User: The target is a bacterial DUF2203 domain-containing protein.

Target sequence: MPEKFYSVEEANTLVPKLKPLLERIRATQEALARDKTVAAVREKASHNGGGLPARHLSELQRTVERDMRQLQEWGIVLRDPSIGLIDFLHQREGETVFLCWKLGESRVEWWHPVDTGIAGRQHL

Starting nanobody: QLQLQESGPGLVKPSETLSLTCTVSGGSISFLLFIWSWIRQPPGKGLEWIGHIILFQPTYYNPSLKNRVTISVDTSKNQFSLKLSSVTAADTAVYYCARSKGIGGRYDSRGQGTLVTVSS

Backbone model:
């Protein structure tokens, strides 16, 4: 499990790939949280329009597993799937900190100490 | 619907390890996008977050408890567990397991809670 440290520039090169990945994660979380989707699959099986059979639910989960593993391989920490909040390890003035980014932000422009969260973030 | 139930000993001796299990029914802990948390409420105080897990991500703990807490998941049993080591009377509380969609959001499901008393 290698730790990957990012410069600001390196983190920003991943933003175009991270945006669609995190949008998918957020959308899937919303779909999974709706009891109607889960209830329809359990009730059965068969033929709810738009296909919420057990196979479709499994496909959503498998896609998310792949997305989560991609984040893991990049060494990127998913903090909050509902807003696509992520952290990158970064060295700043001799200290390990997090660069952070979330859906809606155009670039990586913020950092915070490892023991705080987004609430403690400061502009780069 | 989704239900969470805490189980474990209600009495723990000082210096020992508090161990609780949350059993999830009506849903799957393997749904990767949810945050599964342990929280507690000491007598006469507000809720205190202990820690949480999102599968395939690092486990996060309250810094004040970090060196004493472990949260683990057993997806085959649809359970997640709390171990809190070296307990003192200050760890007496009602313990809850809970699910949420985001760190700053409300818990969308929470167990009924179980009282754990630390006493000799």

Reply: All structures and binding changes here are computational predictions, not measurements.

User: Numbering sequentially along each chain, what does leucine in place of the binder's Phe56 do?

Reply: It is expected to help, and becomes the baseline. In CDR2, phenylalanine offers only a backbone hydrogen bond to the target's Gln72. Leucine keeps that bond and also rests against the target's Met68, a hydrophobic pairing that may explain the gain.

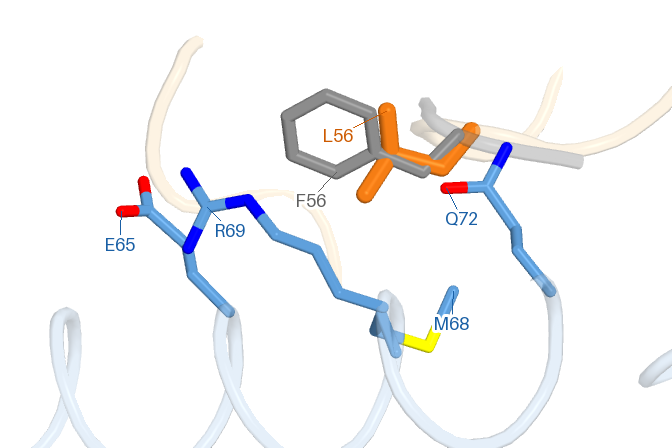
Leucine (orange) in place of Phe56 (gray), with target residues Glu65, Met68, Arg69 and Gln72 in blue. In every panel, a dashed line is a polar contact in that particular model; the description keeps to bonds found in a majority of the models.

User: And valine in place of that Leu56?

Reply: Predicted affinity falls sharply, so leucine stays. The binder has no reliable placement, leaving no new contacts to compare. Valine is shorter and branches next to the backbone, so it may miss the target's Met68 or distort the loop.

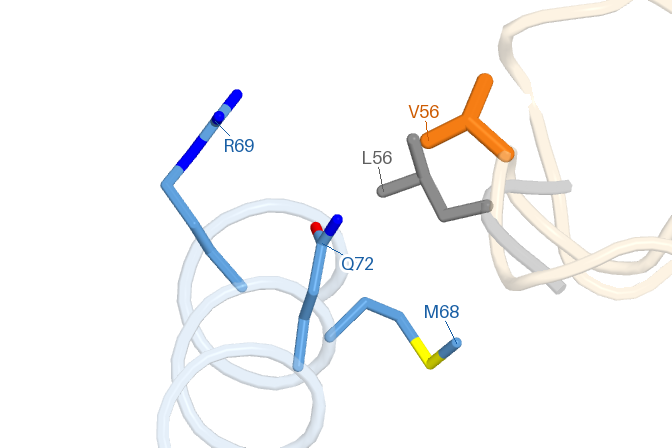
Valine in place of Leu56, with the target's Met68, Arg69 and Gln72.

User: What about glutamine in place of Lys101, in CDR3?

Reply: The edit is predicted to be strongly deleterious and is dropped. Lysine lies against the target's Gln29 and forms a backbone hydrogen bond to it. With glutamine the binder docks differently, and this residue meets the target's Met68 and Val77 while hydrogen bonding to the backbone of Ile76 and Leu78. Lysine may help hold the original orientation.

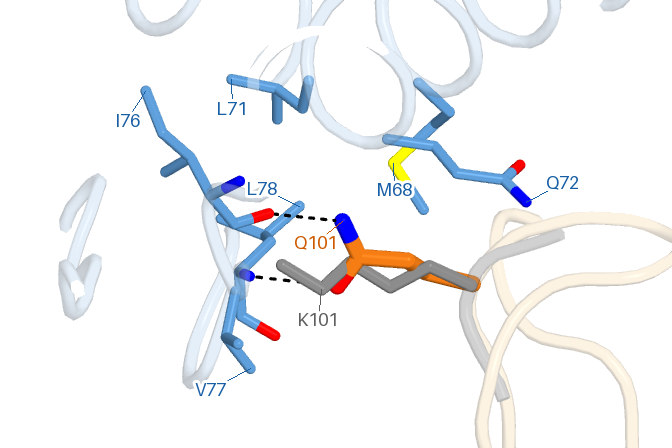
Glutamine in place of Lys101, with the old binder laid onto the new pose and the target's Met68, Ile76, Val77 and Leu78.

User: How does leucine in place of the same Lys101 fare?

Reply: It is expected to hurt badly, and lysine remains. Leucine preserves the contacts with the target's Gln29 and adds Ala33, while CDR1 gains some packing. However, the binder's Ser30 and Leu33 lose backbone hydrogen bonds to the target's Gln61 and Gln29, respectively, and the binder's Phe34 leaves Gln29. Those losses seem to outweigh the extra packing.

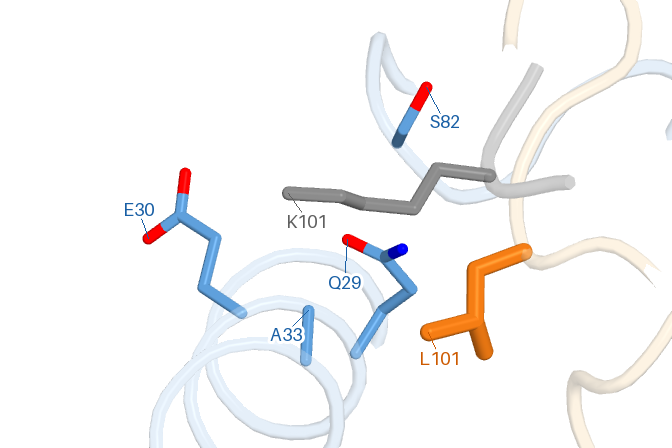
Leucine in place of Lys101, with the target's Gln29, Glu30, Ala33 and Ser82.

User: Back in CDR2, what happens with tryptophan in place of Leu56?

Reply: The predicted effect is strongly negative, so the baseline holds. No trustworthy pose emerges. The bulky indole may not fit where leucine meets the target's Met68 and Gln72. Together with valine, this suggests that shape matters here beyond hydrophobicity alone.

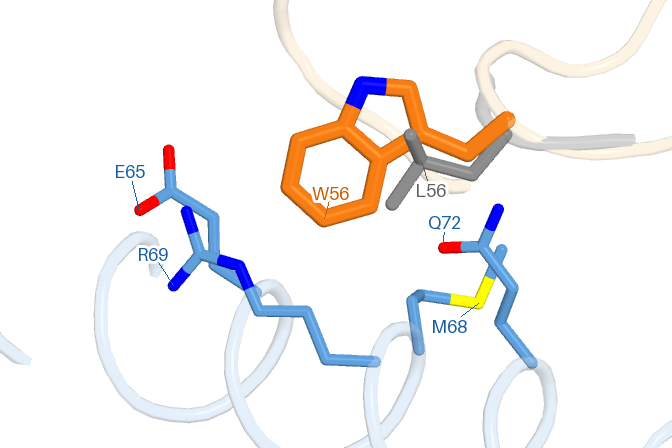
Tryptophan in place of Leu56, with the target's Glu65, Met68, Arg69 and Gln72.

User: What does asparagine in place of Gly102 do in CDR3?

Reply: It is predicted to diminish binding greatly, and glycine stays. Both residues only graze the target's Asp80 and Ser82. Elsewhere, the binder's Leu32 gains the target's Met68, but the binder's Phe34 loses the target's Gln29 and Leu32. Glycine may permit a loop shape that supports this neighboring packing.

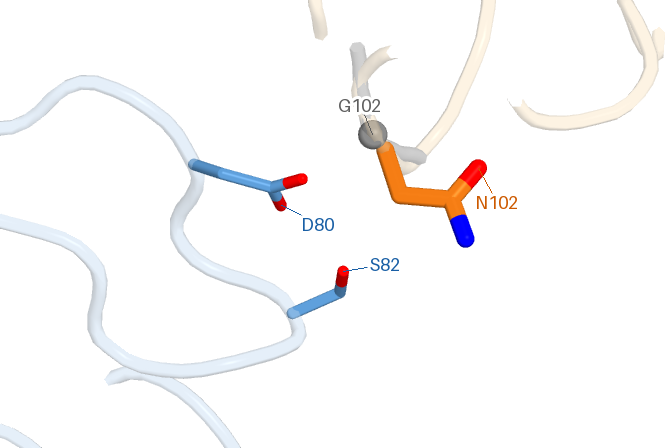
Asparagine in place of Gly102, with the target's Asp80 and Ser82.

User: Suppose a trial combines arginine in place of Phe34, in CDR1, with asparagine in place of Lys101?

Reply: Predicted affinity falls steeply, and neither edit is kept. Phenylalanine covers the target's Gln29, Leu32 and Ala33, whereas arginine merely brushes Leu32. Asparagine retains the backbone hydrogen bond to Gln29 without lysine's packing, and the pose shifts. A charge probably suits this largely nonpolar patch poorly, but the two effects cannot be separated.

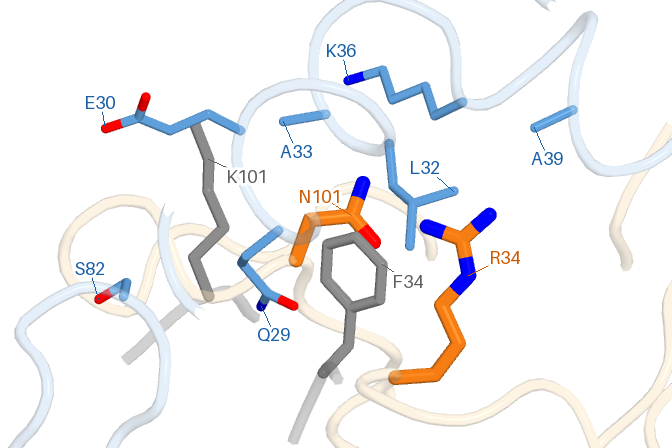
Arginine in place of Phe34 and asparagine in place of Lys101, with the target's Gln29, Leu32 and Ala33.

User: And methionine in place of Ile54, in CDR2?

Reply: Predicted affinity rises, making this the baseline. Isoleucine contacts the target's Pro81, while the longer, flexible methionine reaches Leu78 as well. The binder's Leu32 and Leu33 also gain the target's Met68, and Leu33 picks up Pro81. The hydrophobic center of the interface appears better filled.

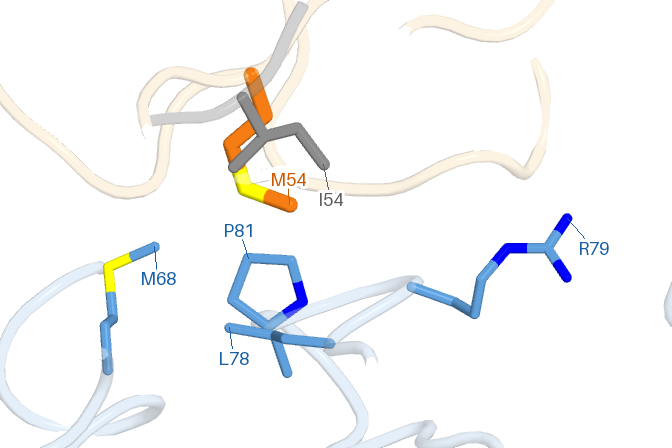
Methionine in place of Ile54, with the target's Met68, Leu78, Arg79 and Pro81.

User: What about arginine in place of the binder's Lys101?

Reply: This is predicted to be neutral, so the baseline keeps lysine. Arginine preserves the contacts with the target's Gln29, adds a side-chain hydrogen bond to it, and reaches Glu30 and Ala33. The additions bring no clear gain, but another long, positive side chain seems acceptable.

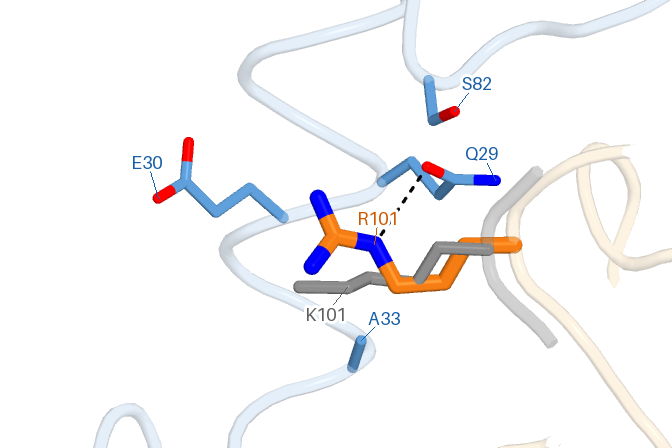
Arginine in place of Lys101, with the target's Gln29, Glu30, Ala33 and Ser82.

User: How do isoleucine in place of Met54 and glycine in place of Leu56 work together in CDR2?

Reply: The pair is expected to hurt considerably and is discarded. Isoleucine keeps the target's Pro81 but gives up Leu78, and glycine has no lasting contact where leucine meets Met68 and Gln72. The binder's Leu33 also loses packing, and its Tyr60 loses a hydrogen bond to the target's Arg79, although its Ile103 now touches that arginine. A thinner hydrophobic center is a plausible cause, with each edit's share unknown.

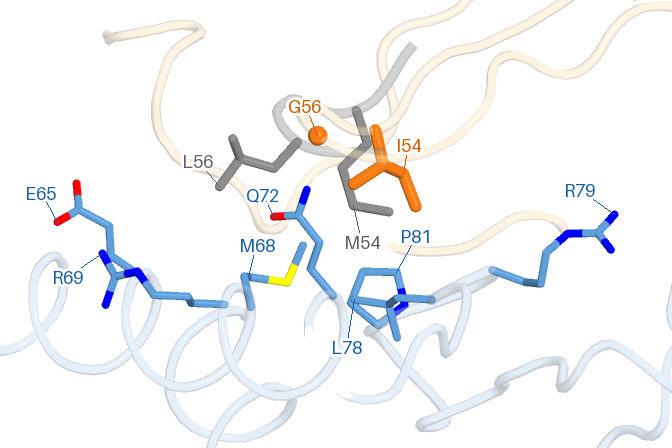
Isoleucine in place of Met54 and glycine in place of Leu56, with the target's Met68, Gln72, Leu78 and Pro81.

User: What comes of leucine in place of Phe31, in CDR1, with arginine in place of Lys101?

Reply: Together they are predicted to boost binding, and both enter the baseline. Phenylalanine lies against the target's Val38, Arg42, Leu57 and Gln61, a surface that leucine only skims. Arginine again adds a hydrogen bond to the target's Gln29 and contact with Ala33. The binder's Leu32 gains a backbone hydrogen bond to the target's Gln61, while the binder's Tyr60 loses its bond to Arg79.

Since arginine alone is neutral, the gain seems to need Leu31, either by itself or in combination. The smaller residue may let the CDR1 backbone settle against the target.

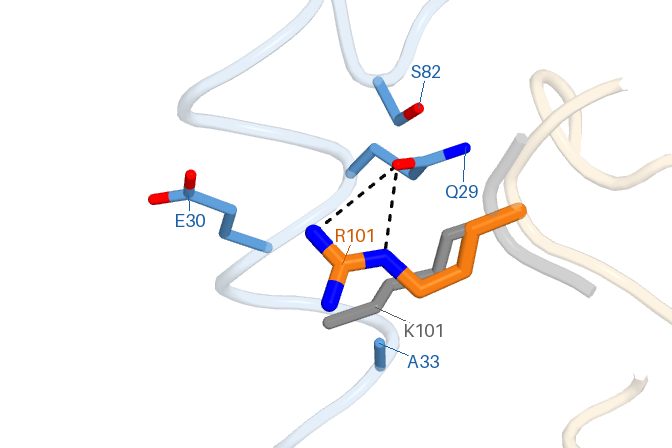
Arginine in place of Lys101 in the paired trial, with the target's Gln29, Glu30, Ala33 and Ser82.

User: And glutamate in place of Tyr60, in CDR2?

Reply: Predicted affinity is about unchanged, and tyrosine stays. Its packing against the target's Arg79 gives way to a salt bridge. The cost of stripping water from the charges may offset their attraction, making this an even trade.

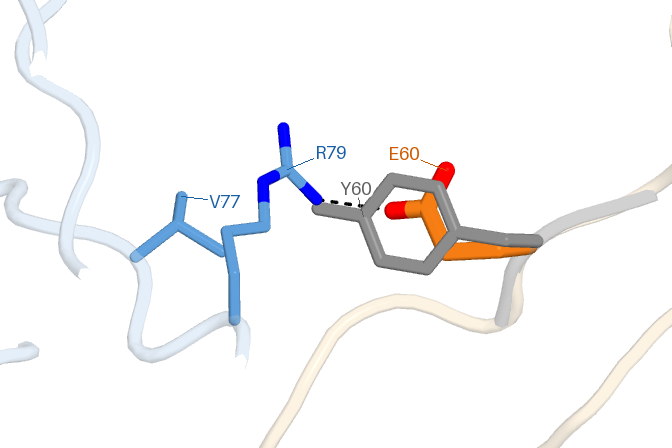
Glutamate in place of Tyr60, with the target's Val77 and Arg79.

User: What does tyrosine in place of the binder's Arg101 do?

Reply: Its predicted effect is heavily negative, so arginine remains. Tyrosine touches the target's Ala33 but loses the packing and hydrogen bonds at Gln29. The pose shifts, and the binder's Ser30, Leu33 and Phe34 lose contacts with the target's Gln61, Met68 and Gln29, respectively. A rigid ring apparently cannot follow this helix as a flexible, charged chain does.

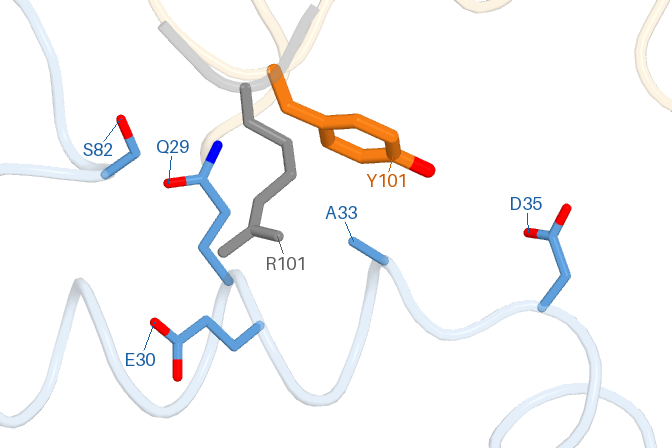
Tyrosine in place of Arg101, with the target's Gln29, Glu30 and Ala33.

User: How about leucine in place of Pro58, in CDR2?

Reply: That is predicted to be severely deleterious and is not kept. Proline sits against the target's Val77, whereas leucine ends up at the target's Gln29 in a different docking arrangement. Proline's constrained backbone may shape CDR2 to fit the target strand.

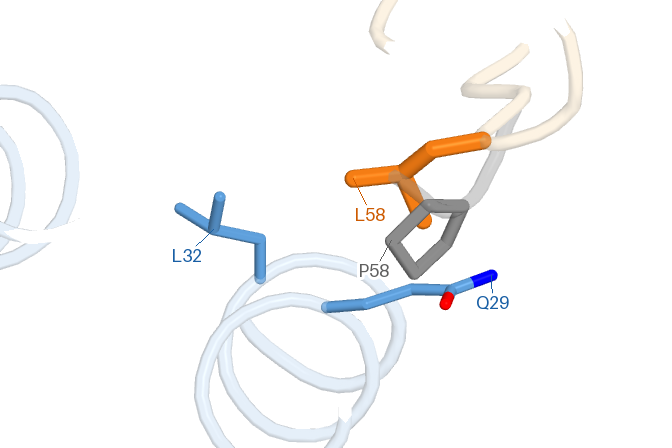
Leucine in place of Pro58, with the old binder laid onto the new pose and the target's Gln29 and Leu32.

User: And phenylalanine in place of that Pro58?

Reply: Predicted affinity falls a long way, and proline stays. No dependable pose shows what replaces the contact with the target's Val77. As with leucine, a larger hydrophobic group seems no substitute for proline's compact ring.

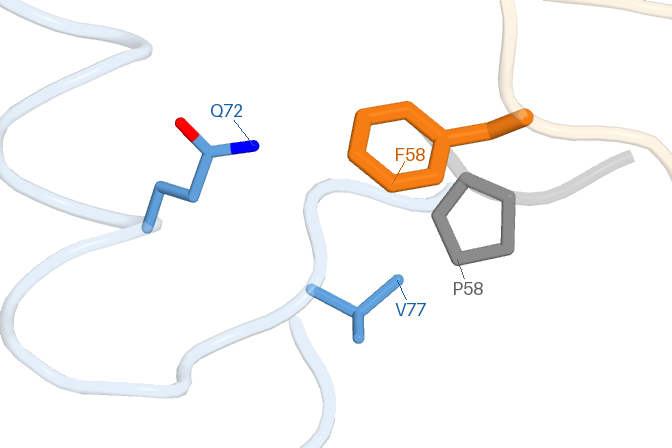
Phenylalanine in place of Pro58, with the variant laid onto the earlier design's pose and the target's Gln72 and Val77.

User: Which design is best overall?

Reply: The one with leucine in place of Phe31, methionine in place of Ile54, leucine in place of Phe56 and arginine in place of Lys101. Its predicted binding is far better than the starting design's, and its interface is modelled with confidence.

Final nanobody: QLQLQESGPGLVKPSETLSLTCTVSGGSISLLLFIWSWIRQPPGKGLEWIGHIMLLQPTYYNPSLKNRVTISVDTSKNQFSLKLSSVTAADTAVYYCARSRGIGGRYDSRGQGTLVTVSS

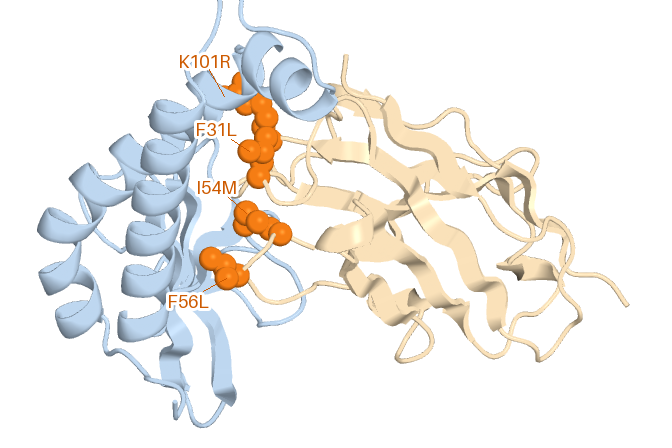
The final complex, with the target pale blue, the binder pale orange and side chains that differ from the start as orange spheres.

User: What does this target want from a binder?

Reply: The predictions favor a well-filled hydrophobic center edged with hydrogen bonds. In CDR1, nonpolar Leu32, Leu33 and Phe34 cover the target's helices, while the loop's backbone bonds to the target's Gln29 and Gln61. Leucine is preferred to phenylalanine at binder position 31, at least alongside Arg101.

In CDR2, they favor flexible Met54 against the target's Leu78 and Pro81, medium-sized Leu56 against Met68, and Pro58 against Val77. The binder's Gln57 and Ile103, both untested, supply hydrogen bonds at the target's Leu78 and Asp80. Binder position 60 can meet the target's Arg79 with tyrosine or glutamate, while position 101 does best with a long, positive lysine or arginine along the target's Gln29.

The predictions argue against valine or tryptophan at binder position 56, large hydrophobic residues at 58, glutamine, leucine or tyrosine at 101, and asparagine at 102. They also disfavor new contacts that come at the cost of the pose or of CDR1's hold on the target's Gln29.